The target is a rhodanese-like domain-containing protein from Alphaproteobacteria.

Target sequence: MHATALASHILRTLMLAVMLAFSAHAQAQEPRSMDALDAHTRSEAGNLVLVDIRTPEEWRRTGIGQAAHPLSMLDRDFLARLDAILEGDRTRPLALICASGVRSALVARALPGYGFTHVYDVSEGMTGSRAGPGWVARKLPVRQP

Starting minibinder sequence: QPRSLMDMLRDLALEIEKSGDPEFAEQMLEEYKEALRRRARERGAGSSEDARRAMMEALRQLRQRIRQRRQQQQQ

In silico complex, binder last:
């Protein structure tokens, strides 16, 4: 066995492990993004709690996702009502959606500090953003809340 | 005046929406994300209280940038 070949293999393996650890760490510091189709599919299946954090006027204008829970981020009892939707389990998969992704990005990144451990951001929103065309343009089902 | 993190997020969201400028909103959001990444690396694995405190400081700095931009646009 050639000592330089073994040492080179070990070094490359260590470098790959370090790179994978850095990638995992960076991803763990941000909520994962989810497109509107995935949010629709998983919430309909009961595998995701989907919350529309827009205003009641906005809900009336477009409807909300078929399985979505309406809860405005402007509600002063937002965290308590979010807990009620999650039935007191802050580890449940939770996705936030707003109009164009700004409000949901802000809130989704704050929720880990309150102990919510599995938060997604539907970054294309109901009406579209740079992340995608949005729930409405994708013609996903809506309901009046 | 101490405000909750949720109060500060509500104020920031309203201020960004009042700008009516989607490129500004995207820029502020990216600065917010970057500030959170930087503070998380500086503090390491902290308590949930430490995480909320870091978030509140990032939001204060972001609001200062929004006010400065609005003043420049009024010039």

All structures and binding effects described here are computed rather than measured.

The first design makes the edit R37->L in helix 2 of the binder, where the arginine forms a salt bridge with target E30. Modelled against the target, the variant shows a large loss in affinity relative to the starting sequence, which remains the incumbent. No reliable placement of the binder emerges. Leucine cannot pair with a carboxylate, so the missing salt bridge is the likely cause.

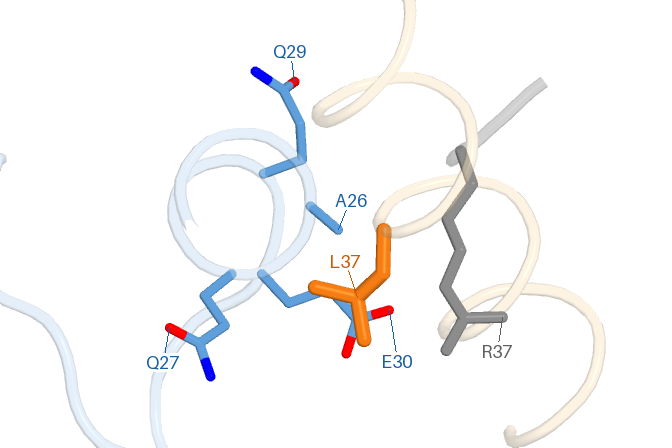
R37->L laid onto the earlier pose near target Q29 and E30, with the old side chain in gray, the new one in orange and target residues in blue. Throughout, dashed lines are the polar contacts of just the one model drawn; some don't hold up in repeat predictions, and the text doesn't count them.

The binder is next altered by K33->R, one turn earlier in helix 2, where the lysine lies against target R109 despite their shared positive charge. Its predicted grip on the target tightens, and the variant becomes the incumbent. R33 forms a salt bridge with target E30, plausibly replacing a repulsion with an attraction. That exchange appears to outweigh losses elsewhere: binder R10 and Y32 give up hydrogen bonds to the backbone of target M73 and L106, respectively, and binder I16 leaves target V102.

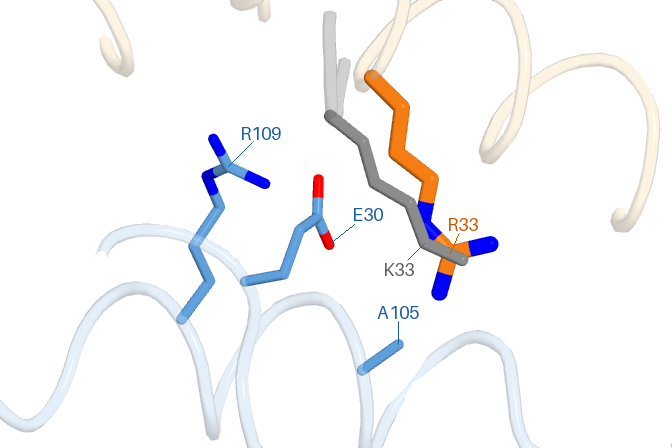
K33->R with target E30, A105 and R109.

L9->M + R10->V changes neighboring residues in helix 1. L9 rests on target L106, while R10 touches target L74 and hydrogen-bonds to the backbone of target D75. According to the prediction, this variant binds far worse than the incumbent, and its position on the target is uncertain. Valine lacks the arginine's reach and side-chain hydrogen bonding, and methionine is more flexible than leucine. Either change could be responsible.

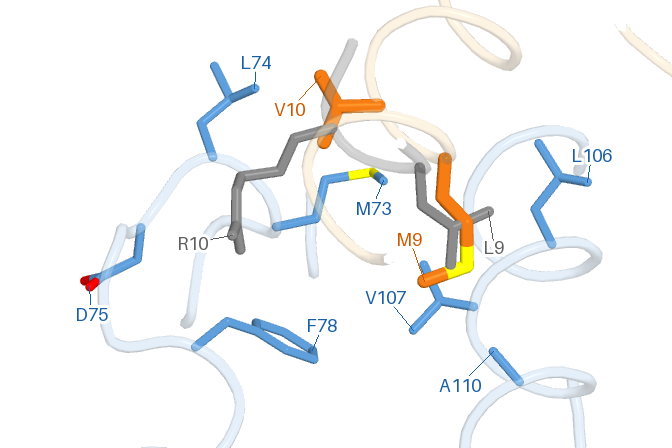
L9->M + R10->V with target M73, L74, D75, L106 and V107.

E26->D shortens an acidic side chain in helix 2 that only grazes target S100, V102, S129 and R130. In predicted binding, the advantage goes to the incumbent by a wide margin. D26 retains only a faint contact with target R130. Reduced reach may matter, but the contacts do not explain so large a drop, particularly as others are gained, including a salt bridge from binder E17 to target R103.

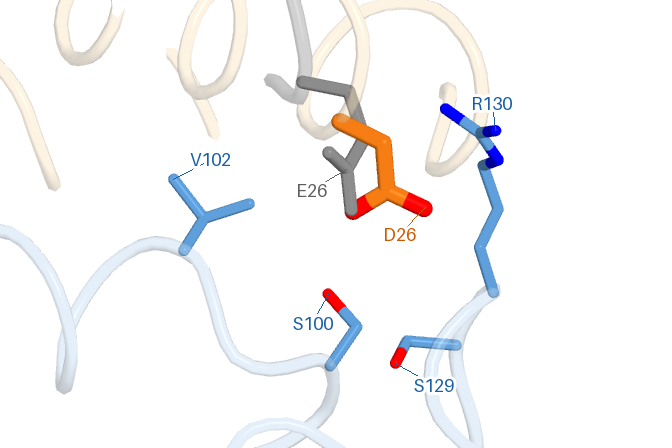
E26->D with target S100, V102, S129 and R130.

L12->Y + R33->D edits a helix 1 leucine that lies on target L106 and the helix 2 arginine paired with target E30. The combination amounts to a major downgrade in computed binding, and no dependable bound arrangement is found. Aspartate would face target E30 with the same charge, and tyrosine may be too bulky beside target L106. The two effects cannot be separated here.

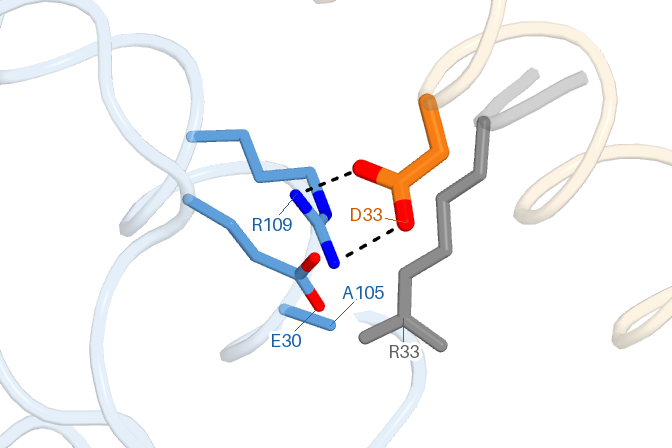
R33->D with target E30, A105 and R109.

In R10->V + L36->Q, the helix 1 arginine that contacts target L74 and D75 is replaced along with a helix 2 leucine that leans on target R109. The predicted effect on binding is strongly negative. The binder shifts, V10 meets target M73 and L74, and Q36 both touches and hydrogen-bonds to target R109, while binder L5 parts from target A110. The new hydrogen bond may be poor compensation for losing a nonpolar side chain at position 36 and a long one at position 10, though neither edit is tested alone.

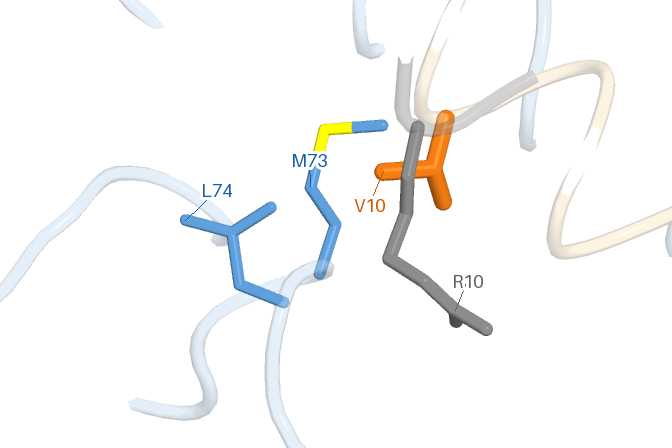
R10->V with target M73 and L74, the earlier binder laid onto the new pose.

G44->Y places an aromatic residue in the loop between binder helices 2 and 3, where the glycine has no lasting contact with the target. The computed result for this variant is a large loss in affinity. Y44 finds no stable partner either. Elsewhere, binder M6 loses target Y114, while binder I16 and E17 gain contacts with target V102 and R103. These changes offer no clear explanation, but glycine allows backbone angles that are costly for tyrosine, so the loop may be strained.

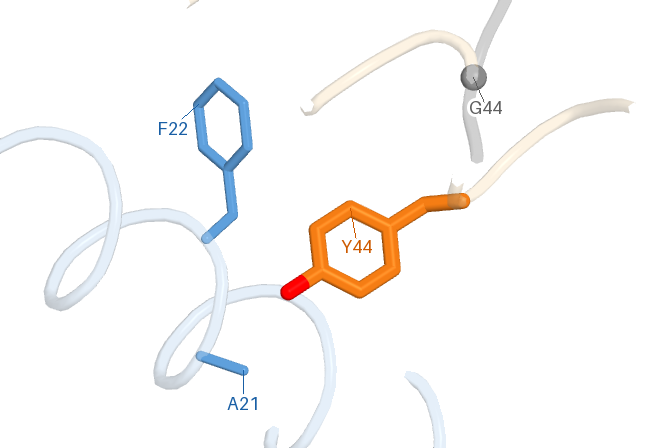
G44->Y with target A21 and F22, the earlier binder laid onto the new pose.

With A13->R, the binder is altered at a small helix 1 residue tucked against target M73 and R103. Its modelled hold on the target is greatly loosened, and the complex has no well-defined arrangement. Arginine probably overfills the space available to alanine, and it also brings a positive charge toward target R103.

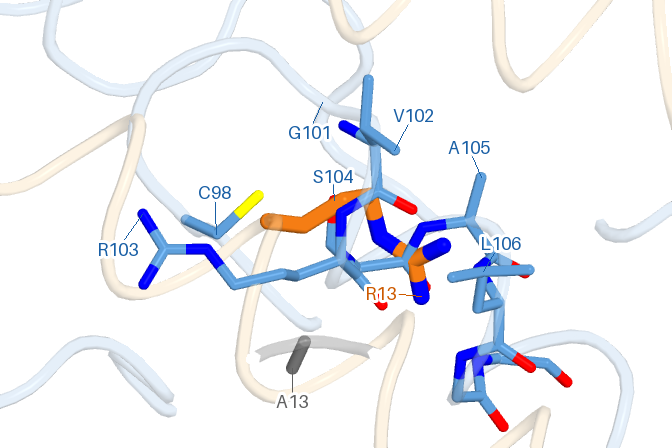
A13->R laid onto the earlier pose, with target V102, R103, L106 and V107.

M6->F + G46->Y introduces two aromatic rings. M6, in helix 1, sits among target F78, L79 and Y114, whereas the binder's loop residue G46 makes no persistent contact. The variant is predicted to bind much more weakly than the incumbent and cannot be placed with confidence. A rigid ring may fit the hydrophobic patch less readily than methionine, or the loop may need its glycine.

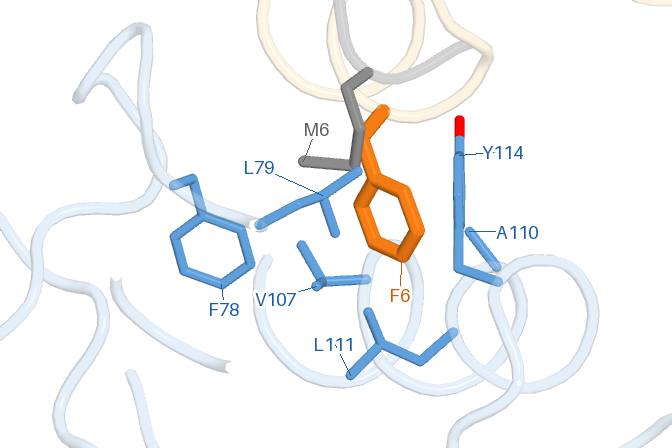
M6->F laid onto the earlier pose, with target F78, L79, V107 and Y114.

A13->V returns to the helix 1 alanine beside target M73 and R103, this time with a smaller, uncharged replacement. The comparison of predicted binding favors the incumbent, though less heavily than it does with arginine. V13 keeps both partners, and binder E17 and R52 gain contacts, but binder M55 loses target R109. Taken together, the two substitutions suggest a close approach between the proteins at position 13, where even a branched valine carries a cost.

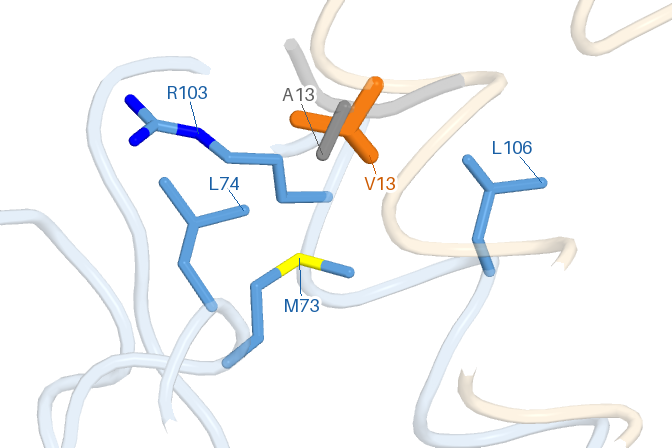
A13->V with target M73, L74, R103 and L106.

R10->Y + L36->W again replaces the helix 1 arginine that contacts target L74 and D75 and the helix 2 leucine on target R109. This design is an upgrade to predicted binding, and both edits join K33->R in the incumbent. Y10 lies across target M73, L74 and R103, and W36 covers target R109 and A110. The binder shifts so that its M6 and L9 reach target V107 and its I16 meets target V102, while its L5 leaves target A110 and its M6 leaves target L79 and Y114.

Broad rings can pack against both hydrophobic side chains and the long stems of arginines, which may explain why this pair fares better than valine and glutamine at the same positions. Neither edit can be credited alone.

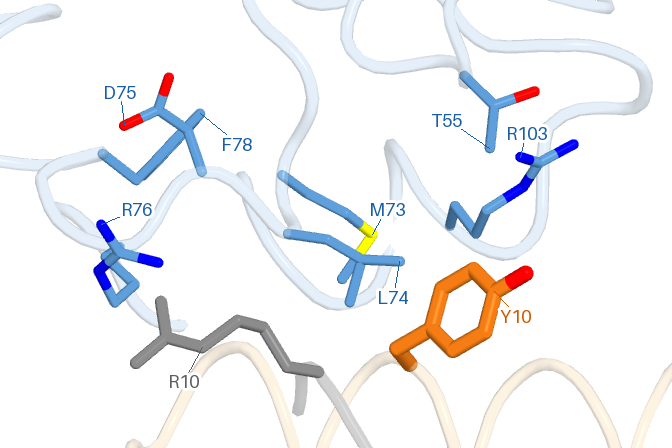
R10->Y with target M73, L74, D75 and R103.

E17->L removes a charge from helix 1, at a residue that touches target V102 in the new incumbent. The effect on computed binding is sharply negative, and the binder has no convincing position on the target. Although leucine looks like a natural partner for valine, the glutamate forms a salt bridge with target R103 in several earlier designs. Its charge may therefore help even when that bridge is not steadily formed.

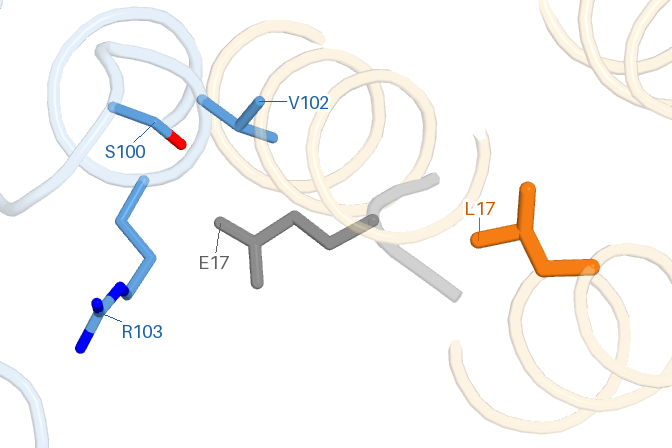
E17->L laid onto the earlier pose, with target S100, V102 and R103.

Y10->R + R69->E restores arginine in place of the tyrosine on target M73, L74 and R103, and reverses a helix 3 charge that has no regular target partner. Modelling gives this variant a large loss in affinity. The binder adopts a different pose, with R10 touching only target L74 and E69 touching target L6. The result is consistent with the tyrosine helping to seat helix 1, but the accompanying charge reversal prevents a firm assignment.

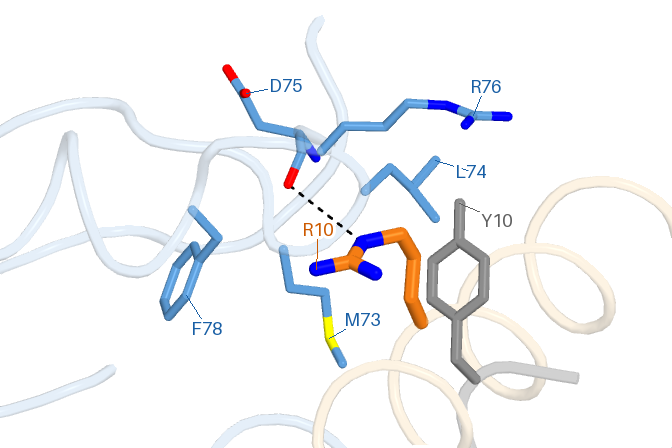
Y10->R with target M73, L74, D75 and R76, the earlier binder laid onto the new pose.

The binder is then altered by E23->D, at a helix 2 glutamate that just brushes target R130. Its predicted grip stays about as it was, and the edit is not carried forward. D23 forms a salt bridge with target R130. At the rim of an interface, water competes for both charges, which may be why the new pair brings no evident benefit.

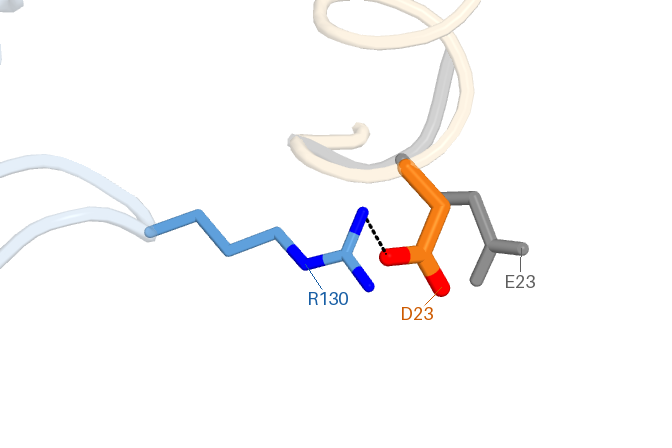
E23->D with target R130.

L9->F enlarges a helix 1 residue nestled against target L106 and V107. By the prediction, the variant binds worse than the incumbent. F9 keeps both partners and reaches target A110, and binder A13, E17 and E26 also gain contacts. However, binder L12 and L29 lose target L106, and binder W36 loses target A110. The ring seems to take up room at the expense of its neighbors' hydrophobic packing.

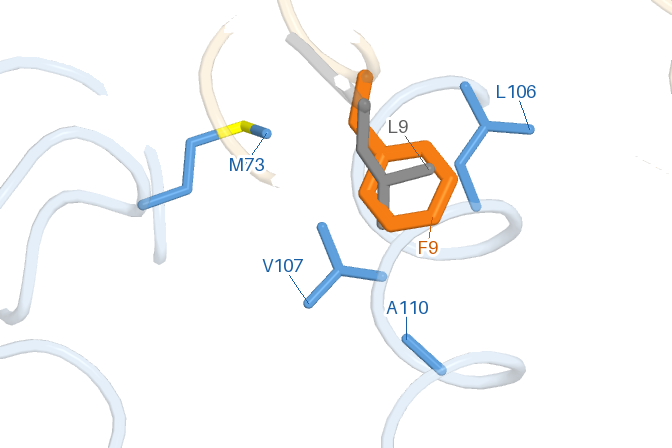
L9->F with target M73, L106, V107 and A110.

A40->Q puts a longer, polar side chain in helix 2, one turn beyond binder W36, where the alanine has no consistent contact with the target. Against the incumbent, the predicted binding advantage goes to the variant, which takes its place. Q40 makes no consistent contact either. Binder W36 now touches target E30 and leaves target A110, and binder R33 settles against the like-charged target R109. Binder L29 loses its contact with target L106, and binder Y32 its hydrogen bond to that residue's backbone. The benefit may be indirect, since these contacts do not readily account for it.

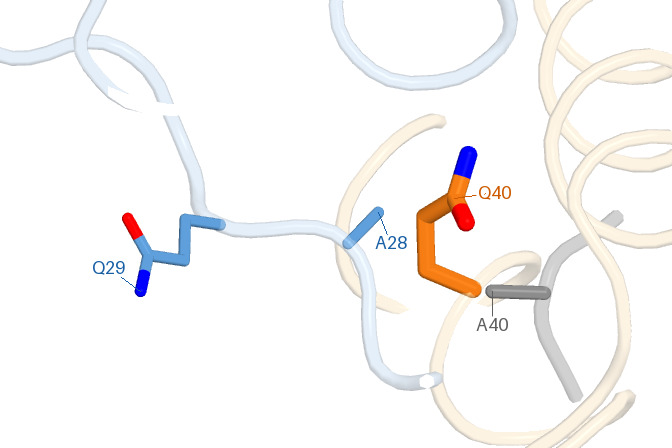
A40->Q with target A28 and Q29.

Q1->P changes the binder's N-terminal residue, which precedes helix 1 and has no settled target partner. The edit is essentially neutral for computed binding, and the incumbent is retained. P1 likewise stays unengaged, although binder E17 gains a hydrogen bond to target S100. A loose terminus can probably accept proline without disturbing the helix.

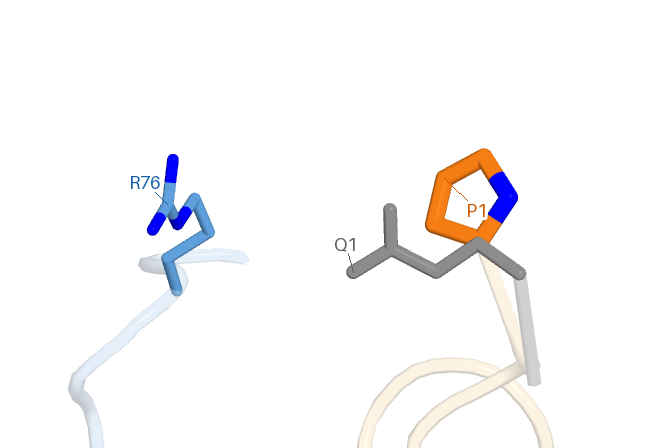
Q1->P with target R76.

The best design overall carries R10->Y + K33->R + L36->W + A40->Q. It is predicted to bind far better than the starting design, and its interface is modelled with confidence.

Final sequence: QPRSLMDMLYDLALEIEKSGDPEFAEQMLEEYREAWRRRQRERGAGSSEDARRAMMEALRQLRQRIRQRRQQQQQ

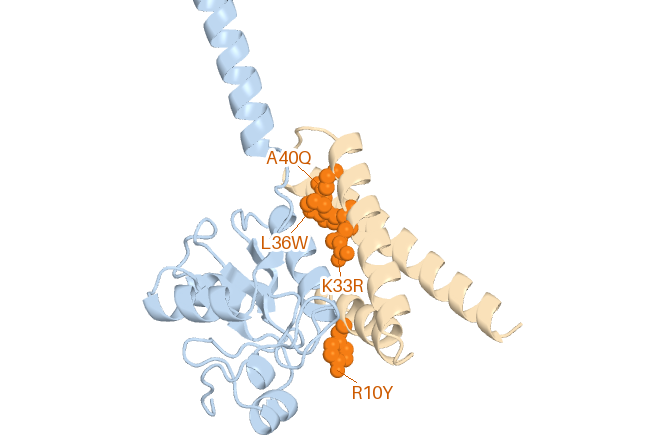
The whole final complex, with the target in pale blue, the binder in pale orange and the side chains that differ from the start as orange spheres.

The predictions favor a binder that covers the target's V102 to Y114 helical surface, and the adjacent M73, L74 and F78, with closely fitted nonpolar side chains. In binder helix 1, L5, M6, L9, L12 and I16 supply much of this packing, with leucine preferred to phenylalanine at position 9 and alanine to larger residues at position 13. Binder L29, Y32, R52 and M55 extend the contact surface, although no edit tests them. Aromatic residues at binder positions 10 and 36 are favored as a pair, with tyrosine on target M73, L74 and R103, and tryptophan on target E30, P31 and R109.

Around this core, the predictions favor arginine at binder position 37 to pair with target E30, arginine over lysine at 33, glutamate at 17 and 26, and, for unclear reasons, glutamine at 40. They disfavor added bulk at binder positions 9 and 13, leucine in place of the charges at 17 and 37, and tyrosine in place of the loop glycine at 44. An added salt bridge or hydrogen bond does not by itself signal stronger predicted binding, especially when the surrounding packing is disturbed.